# Side-chain recognition between a minibinder and a bacterial nucleotidyltransferase

The target is a bacterial nucleotidyltransferase.

Target sequence: MKYNDLIAENKRKLEKAIKHLAYSYDKIQKLPVSTAEMDDETLEIWESFAARFSRVTDIFLTKYVRVMVLANDPGFSGSLRDFVNQGEKLALIDDANAWMAIRELRNITAHDYTEEDLLGFFKRLKSECPRLLAIRL

Starting binder: DDDDDEEEDDEERRRLIKEIGRLLGQLGRKGIFSPEEVAEFYDAIDDYENAPPDDDEVVDAAYQILFRLYRAQ

Predicted structure:
């Protein structure tokens, strides 16, 4: 598969993922603020939002940005942070530090947390979501 | 306190990732591997970096990438 084909495939997957995230983002905007326990329906909506947030982050950083950097310079190598920094240099990303912070939120979703930690986590994802929805392809 | 064992595992992981990256850069300039192959190598490296140290399948996959890069050198 050539770089152009892989880029096109990643764009298509990312566009679909962003559309699903936007839908979930609209749904959580309509939820009341919970101060105690979430019922199962509310928790399911937040979990779908978090899963879609993580999927957009993964596709954008580890697939799309990485492939774009390699298409520009096939000899480039490094950590994910190096690729994200290079993406900023190539104007694929407008704030590498902000995107690395978003990547760290994605890592947190893979770990156990208390209900109080969970609500705070969801609010952090909600506050960052506009940046994901603003990705231009 | 088992900090020394964890530090040795983390250092070994970092060294392997660094060596794979060096070879990927070198061989990428030569076009030895297709873009899809390079993308798959980076996916496996991401898995290795984020996996528990006792995930034998992920660790084995990372070493298989290293061996494959050495053979292509």
């Amino acid at each position: 598969m050539k770089y152009n084909d892989l880029i096109a495939e990643n764009k298509r997957k990312l566009e679909k993922a962003i559309k699903h995230l936007a839908y979930s983002y609209d749904k959580i905007q309509k939820l009341p603020v919970s101060t105690a326990e979430m019922d199962d329906e509310t928790l399911e909506i937040w979990e779908s939002f978090a899963a879609r947030f993580s999927r957009v982050t993964d596709i954008f950083l580890t697939k799309y940005v990485r492939v774009m950097v390699l298409a520009n310079d096939p000899g480039f190598s490094g950590s994910l942070r190096d690729f994200v920094n290079q993406g900023e240099k190539l104007a694929l990303i407008d704030d590498a530090n902000a995107w690395m912070a978003i990547r760290e939120l994605r890592n947190i979703t893979a770990h156990d947390y208390t209900e109080e930690d969970l609500l705070g986590f969801f609010k952090r994802l909600k506050s960052e979501c506009p940046r994901l929805l603003a990705i231009r392809l | 306190d088992d900090d020394d064992d964890e530090e040795e595992d983390d250092e070994e992981r970092r060294r392997l990732i660094k060596e794979i990256g060096r070879l990927l850069g070198q061989l990428g300039r030569k076009g030895i591997f297709s873009p899809e192959e390079v993308a798959e190598f980076y996916d496996a490296i991401d898995d290795y970096e984020n996996a528990p140290p006792d995930d034998d399948e992920v660790v084995d996959a990372a070493y298989q990438i290293l061996f494959r890069l050495y053979r292509a050198q």

Every structure and effect described here comes from computational prediction, not from measurement.

## G28W, P35W, D43Y and D46E

The starting binder is the first template, the design to beat. Its G28, in helix 1, grazes target P74 and G75. In helix 2, P35 rests on target K2 and Y3, while D43 and D46 form salt bridges with target K63 and R66, respectively.

With all four substitutions, predicted binding is weaker than in the template. No reliable pose emerges, possibly because three new aromatic side chains crowd the interface.

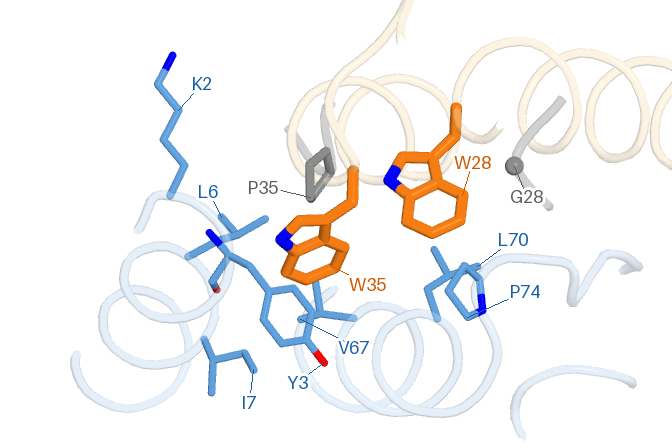
P35W and G28W near target K2, Y3 and P74, with old side chains gray, new ones orange and target residues blue. Only one of the repeated predictions is pictured each time, with dashes for its possible hydrogen bonds; the description keeps to bonds found in a majority of the models.

## L24S and D46T

Binder L24, in helix 1, brushes target P74, and D46 pairs with target R66. Following both substitutions, computed affinity decreases. The candidate has no dependable placement, leaving the cause open.

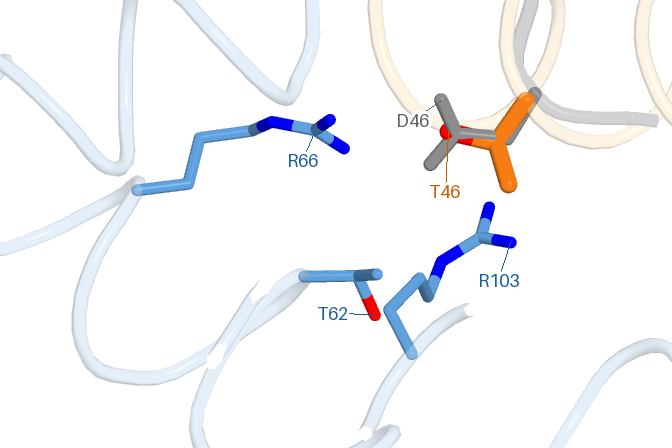
D46T overlaid on the template's pose, near target T62, R66 and R103.

## D43E

This substitution lengthens the binder acid paired with target K63 by one methylene. Its predicted effect on binding is a reduction. Although the charge is preserved, the pose becomes uncertain, so contacts offer no explanation.

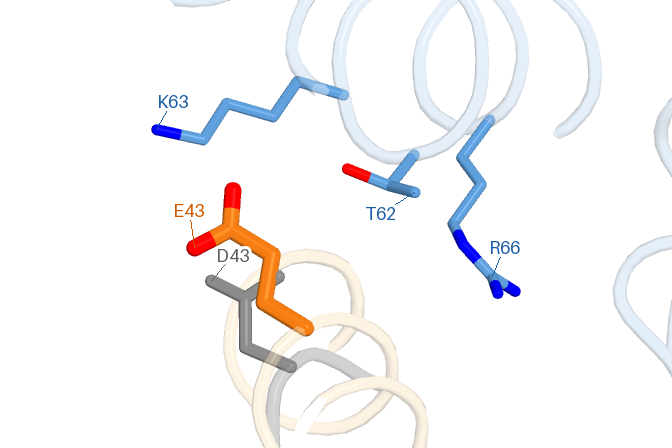
D43E beside target T62, K63 and R66.

## V38R and D43G

In helix 2, binder V38 lightly touches target L70, and D43 bridges to target K63. The candidate is expected to bind more weakly than the template. It finds no clear pose. Glycine removes the acid and may loosen the helix, while arginine may suit a leucine neighbour poorly.

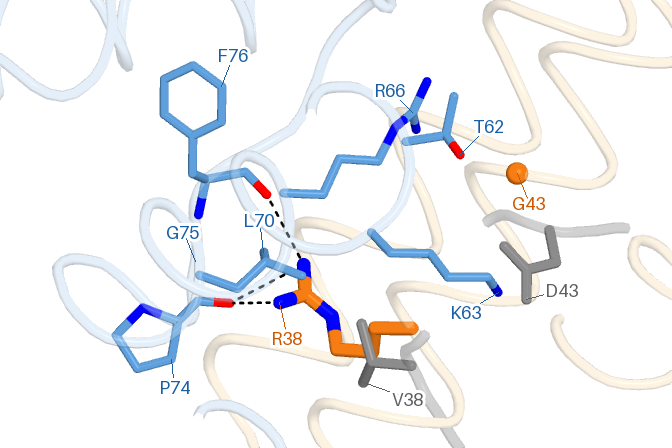
V38R and D43G near target K63, R66 and L70.

## L24D, R29N, Y42D and D46E

In helix 1, binder L24 skims target P74 and R29 lies against target G75. In helix 2, Y42 nestles among target R66, L70 and F83, and D46 pairs with that same arginine.

Modelled affinity falls relative to the template, and placement is unresolved. Lost aromatic packing is one plausible cause.

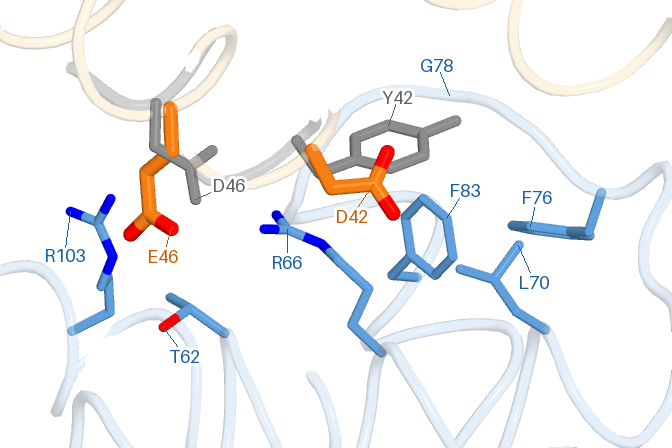
Y42D and D46E overlaid on the template's pose, near target R66, L70 and F83.

## A39M

Binder A39, in helix 2, scarcely reaches target L6. The predicted effect of methionine here is a large improvement. M39 packs against target K63, R66 and V67, and its flexible, nonpolar chain probably fills space that alanine leaves empty. Lysine and arginine have hydrocarbon stems beneath their charged tips, so even a basic patch can offer hydrophobic packing. This candidate becomes the template.

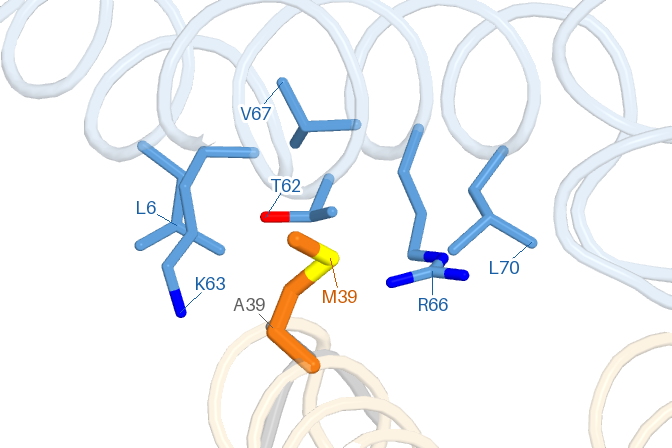
A39M among target L6, K63, R66 and V67.

## G21N and Y42E

Binder G21, in helix 1, hydrogen-bonds through its backbone to target S77, while Y42 contacts target R66, L70 and F83. In this candidate, computed binding is far weaker than in the template. No convincing pose remains. Glutamate probably replaces the ring poorly beside nonpolar residues, though asparagine may also contribute.

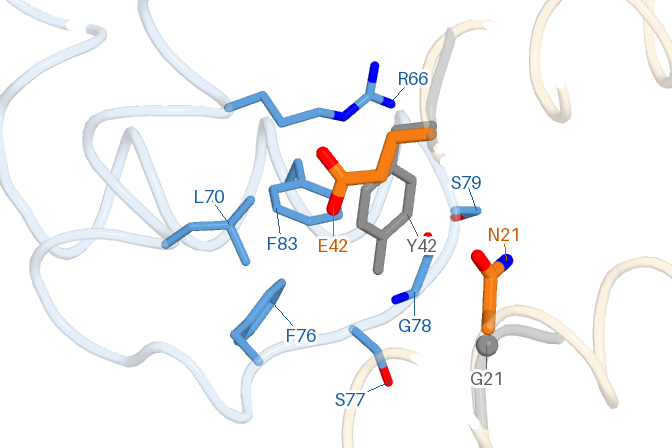
Y42E and G21N overlaid on the template's pose, near target L70, S77 and F83.

## D43E alongside M39

The binder's partner for target K63 is lengthened, now with M39 present. Predicted affinity is roughly maintained. E43 keeps the salt bridge, suggesting that a better-packed interface tolerates a change that the starting one does not. The template retains D43.

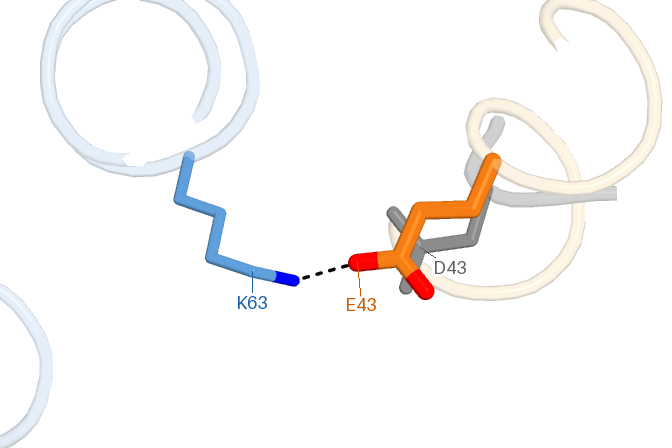
D43E beside target K63.

## G21Y, G25K, Y42K and N50K

In helix 1, binder G21 bonds to target S77, and G25 skirts target G75 and S77. In helix 2, Y42 sits against target R66, L70 and F83, and N50 grazes target R103.

The modelled effect is a large reduction in binding. The pose is undetermined; three added lysines may be repelled by this basic surface, and the ring at position 42 is also gone.

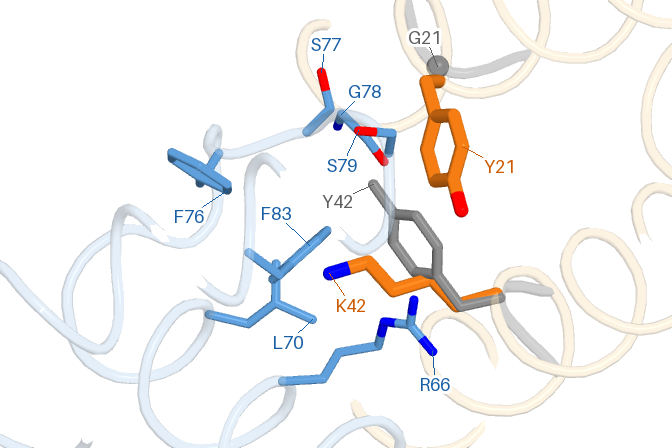
Y42K and G21Y overlaid on the template's pose, near target R66, S77 and F83.

## D46H

Histidine replaces the binder aspartate paired with target R66. Predicted binding is weaker than in the template. H46 hydrogen-bonds to target R103, and binder D43 picks up a salt bridge to target R66. These new contacts apparently fail to make up for the original pairing.

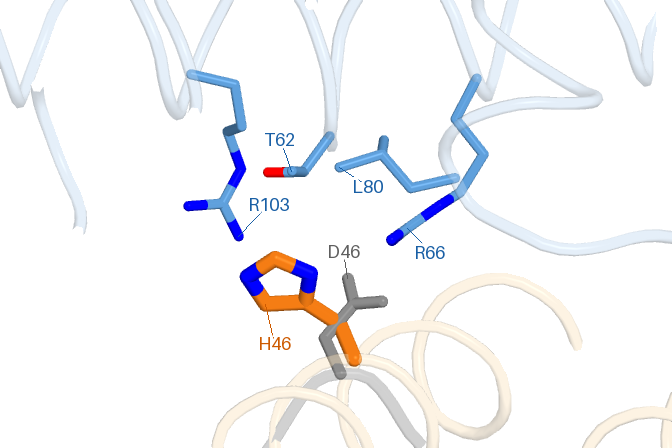
D46H near target T62, R66, L80 and R103.

## N50D and Y70R

Binder N50 just reaches target R103, while Y70, in helix 3, has no lasting target contact. Computed affinity stays about level. D50 forms salt bridges with target R103 and R106, and binder R70 remains unengaged. Exposed ion pairs may barely repay the cost of displacing water. Neither substitution is kept.

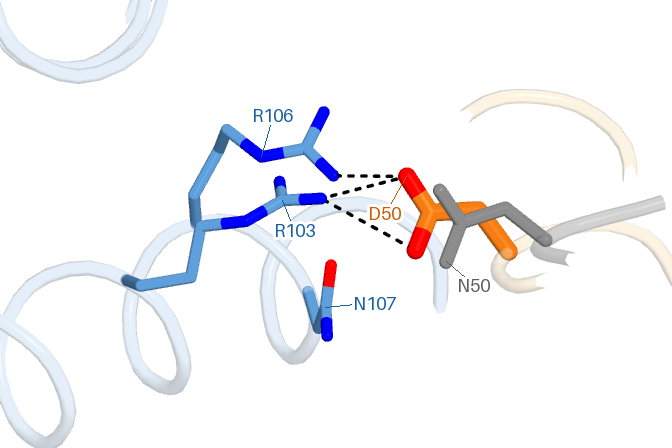
N50D near target R103, R106 and N107.

## P35M

Binder P35 leans on target K2 and Y3. The expected effect of methionine is a reduction in binding. M35 reaches target Y3, L6, V67 and L70, so the contacts alone do not explain the loss. Proline's rigidity may help position helix 2.

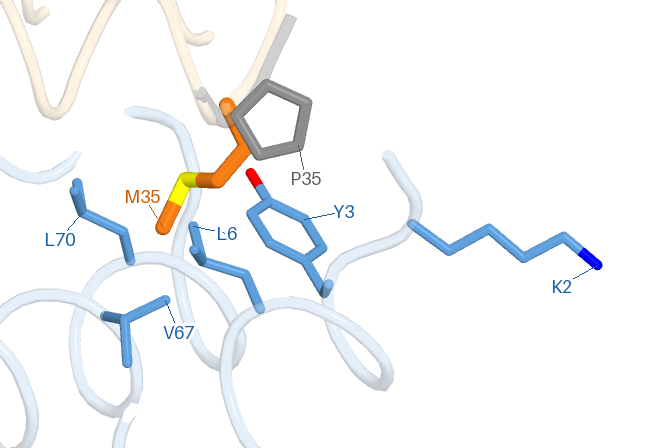
P35M among target K2, Y3, L6, V67 and L70.

## G21Q, P35Y, E36Y and D46E

Binder G21 bonds to target S77. Along helix 2, P35 meets target K2 and Y3, E36 rests on target L6, and D46 pairs with target R66.

The candidate is predicted to bind far more weakly than the template. Q21 keeps the backbone bond and adds packing and a hydrogen bond with target G78. Y35 touches target Y3 and P74, Y36 lies on target L6, and E46 switches its salt bridge to target R103. Losing the proline or the original pairing may outweigh the additions, but no substitution is isolated.

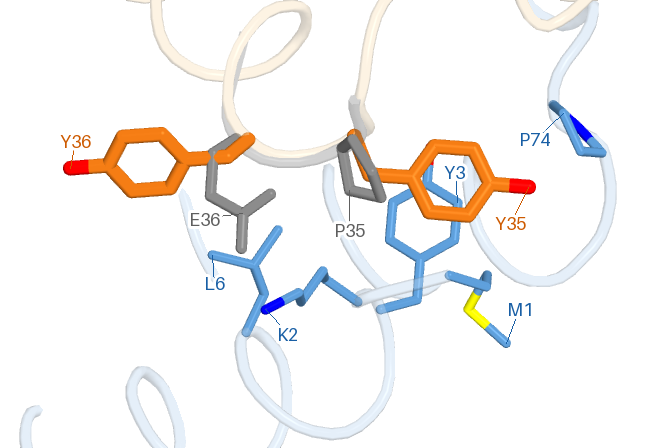
P35Y and E36Y near target Y3, L6 and P74.

## G21Y and D43E

Binder G21 holds target S77 through its backbone, and D43 pairs with target K63. Following these substitutions, modelled affinity increases. Both interactions persist, and Y21 lies across target G78 and S79. Binder Y42 gains a hydrogen bond to the backbone of target G78, while P35 leaves target K2.

The new ring probably suits this loop because glycine leaves its backbone accessible. Since D43E alone is about neutral on this template, tyrosine is the likelier source of the gain. Both substitutions enter the template.

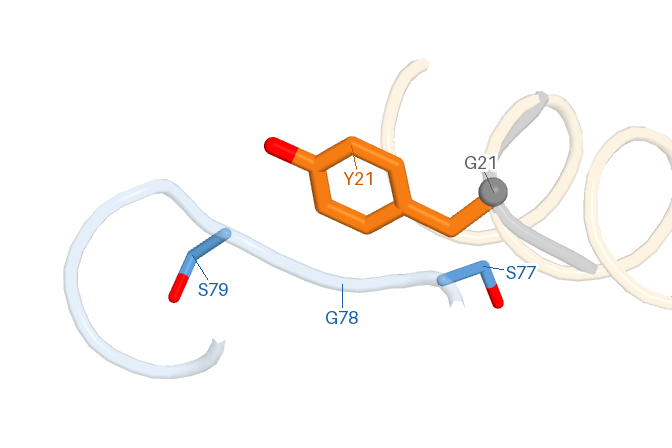
G21Y beside target S77, G78 and S79.

## E8A and N50D

Binder E8, in helix 1, has no persistent target partner, and N50 brushes target R103. The computed effect on binding is essentially neutral. A8 stays unengaged, D50 again bridges to target R103 and R106, and binder P35 regains target K2. These contacts appear to add little, and the template stands.

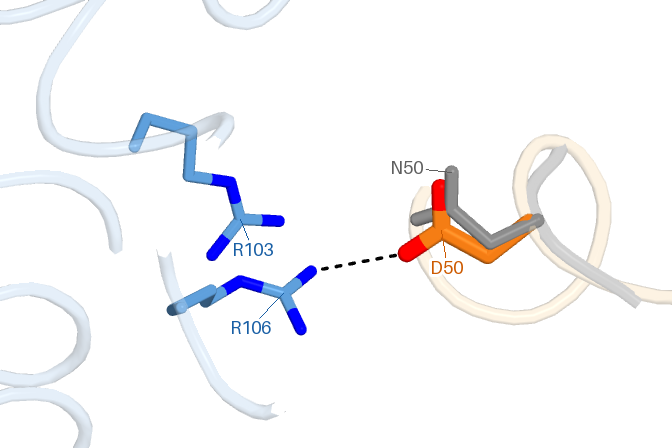
N50D beside target R103 and R106.

## L24T and M39W

Binder L24 now skims target S77, while M39 fits against target K63, R66 and V67. Predicted binding is far weaker than in the template. No trustworthy pose results. Rigid, bulky tryptophan may not fit where methionine can bend, although threonine could share the blame.

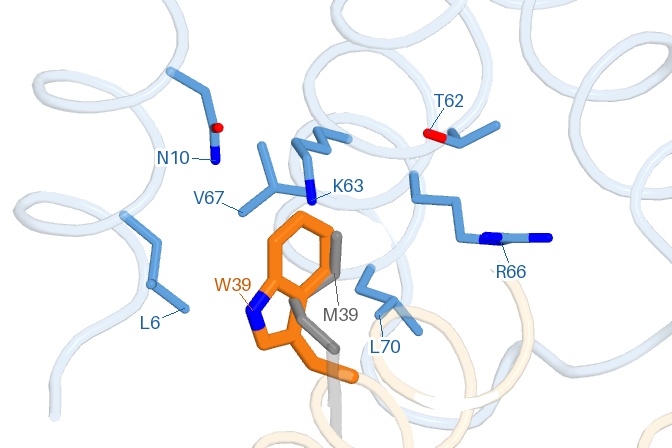
M39W near target K63, R66 and V67.

## Y42A

Binder Y42 contacts target R66, S77 and F83 and hydrogen-bonds to the backbone of target G78. With alanine, computed affinity drops sharply. A42 touches only target R66. Binder Y21 trades packing against target S79 for a hydrogen bond to its backbone, and binder G31 and P35 engage target K2. These adjustments apparently cannot replace tyrosine's combination of broad ring and bonding hydroxyl.

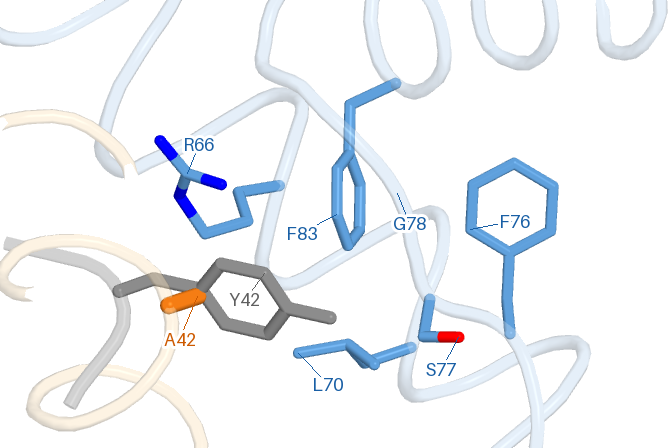
Y42A among target R66, S77, G78 and F83.

## A44I, D46L, D47E and N50D

All four positions lie in binder helix 2. D46 pairs with target R66, N50 lightly touches target R103, and A44 and D47 lack steady target contacts.

The predicted effect on binding is an improvement. L46 settles against target T62 and L80, whereas binder I44, E47 and D50 make no consistent contact. Nonpolar packing plausibly outweighs the lost salt bridge, though the other substitutions may contribute indirectly. All four are kept.

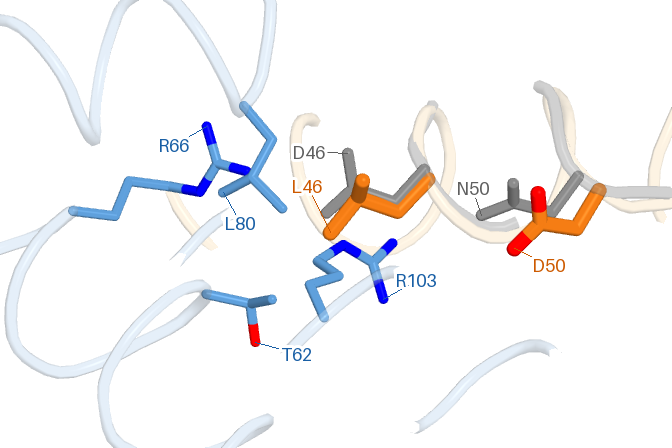
D46L and N50D near target T62, R66, L80 and R103.

## What the target wants from a binder

This last candidate is the best overall, with far stronger predicted binding than the start. It carries G21Y, A39M, D43E, A44I, D46L, D47E and N50D.

Final binder: DDDDDEEEDDEERRRLIKEIYRLLGQLGRKGIFSPEEVMEFYEIILEYEDAPPDDDEVVDAAYQILFRLYRAQ

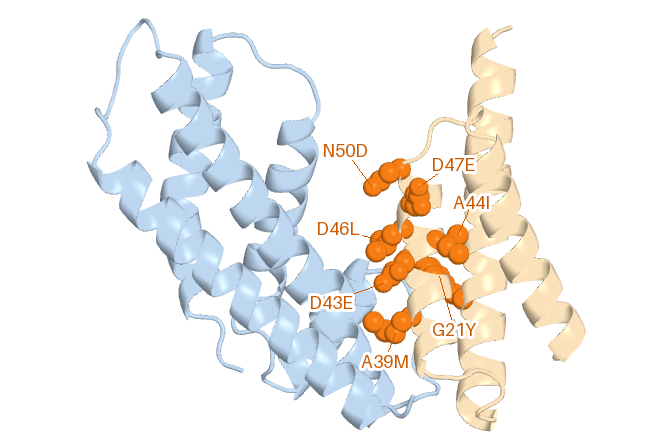
The final complex, with the target pale blue, the binder pale orange and side chains that differ from the start as orange spheres.

The predictions favor close packing against this basic surface. The clearest preferences are a flexible methionine at binder position 39, against target K63, R66 and V67, and tyrosine at 42, against target R66, G78 and F83. They also favor tyrosine at 21 over the target's S77–S79 loop, proline at 35 beside target Y3, and an acid at 43 facing target K63. Leucine at 46 appears to suit target T62 and L80, though it is never tested alone.

The same predictions argue against shrinking binder position 42, placing methionine at 35 or placing histidine at 46. Combined substitutions also cast doubt on a charge at 42 and tryptophan at 39. Extra salt bridges from position 50 bring no evident computed gain, so a new contact need not mean a better design.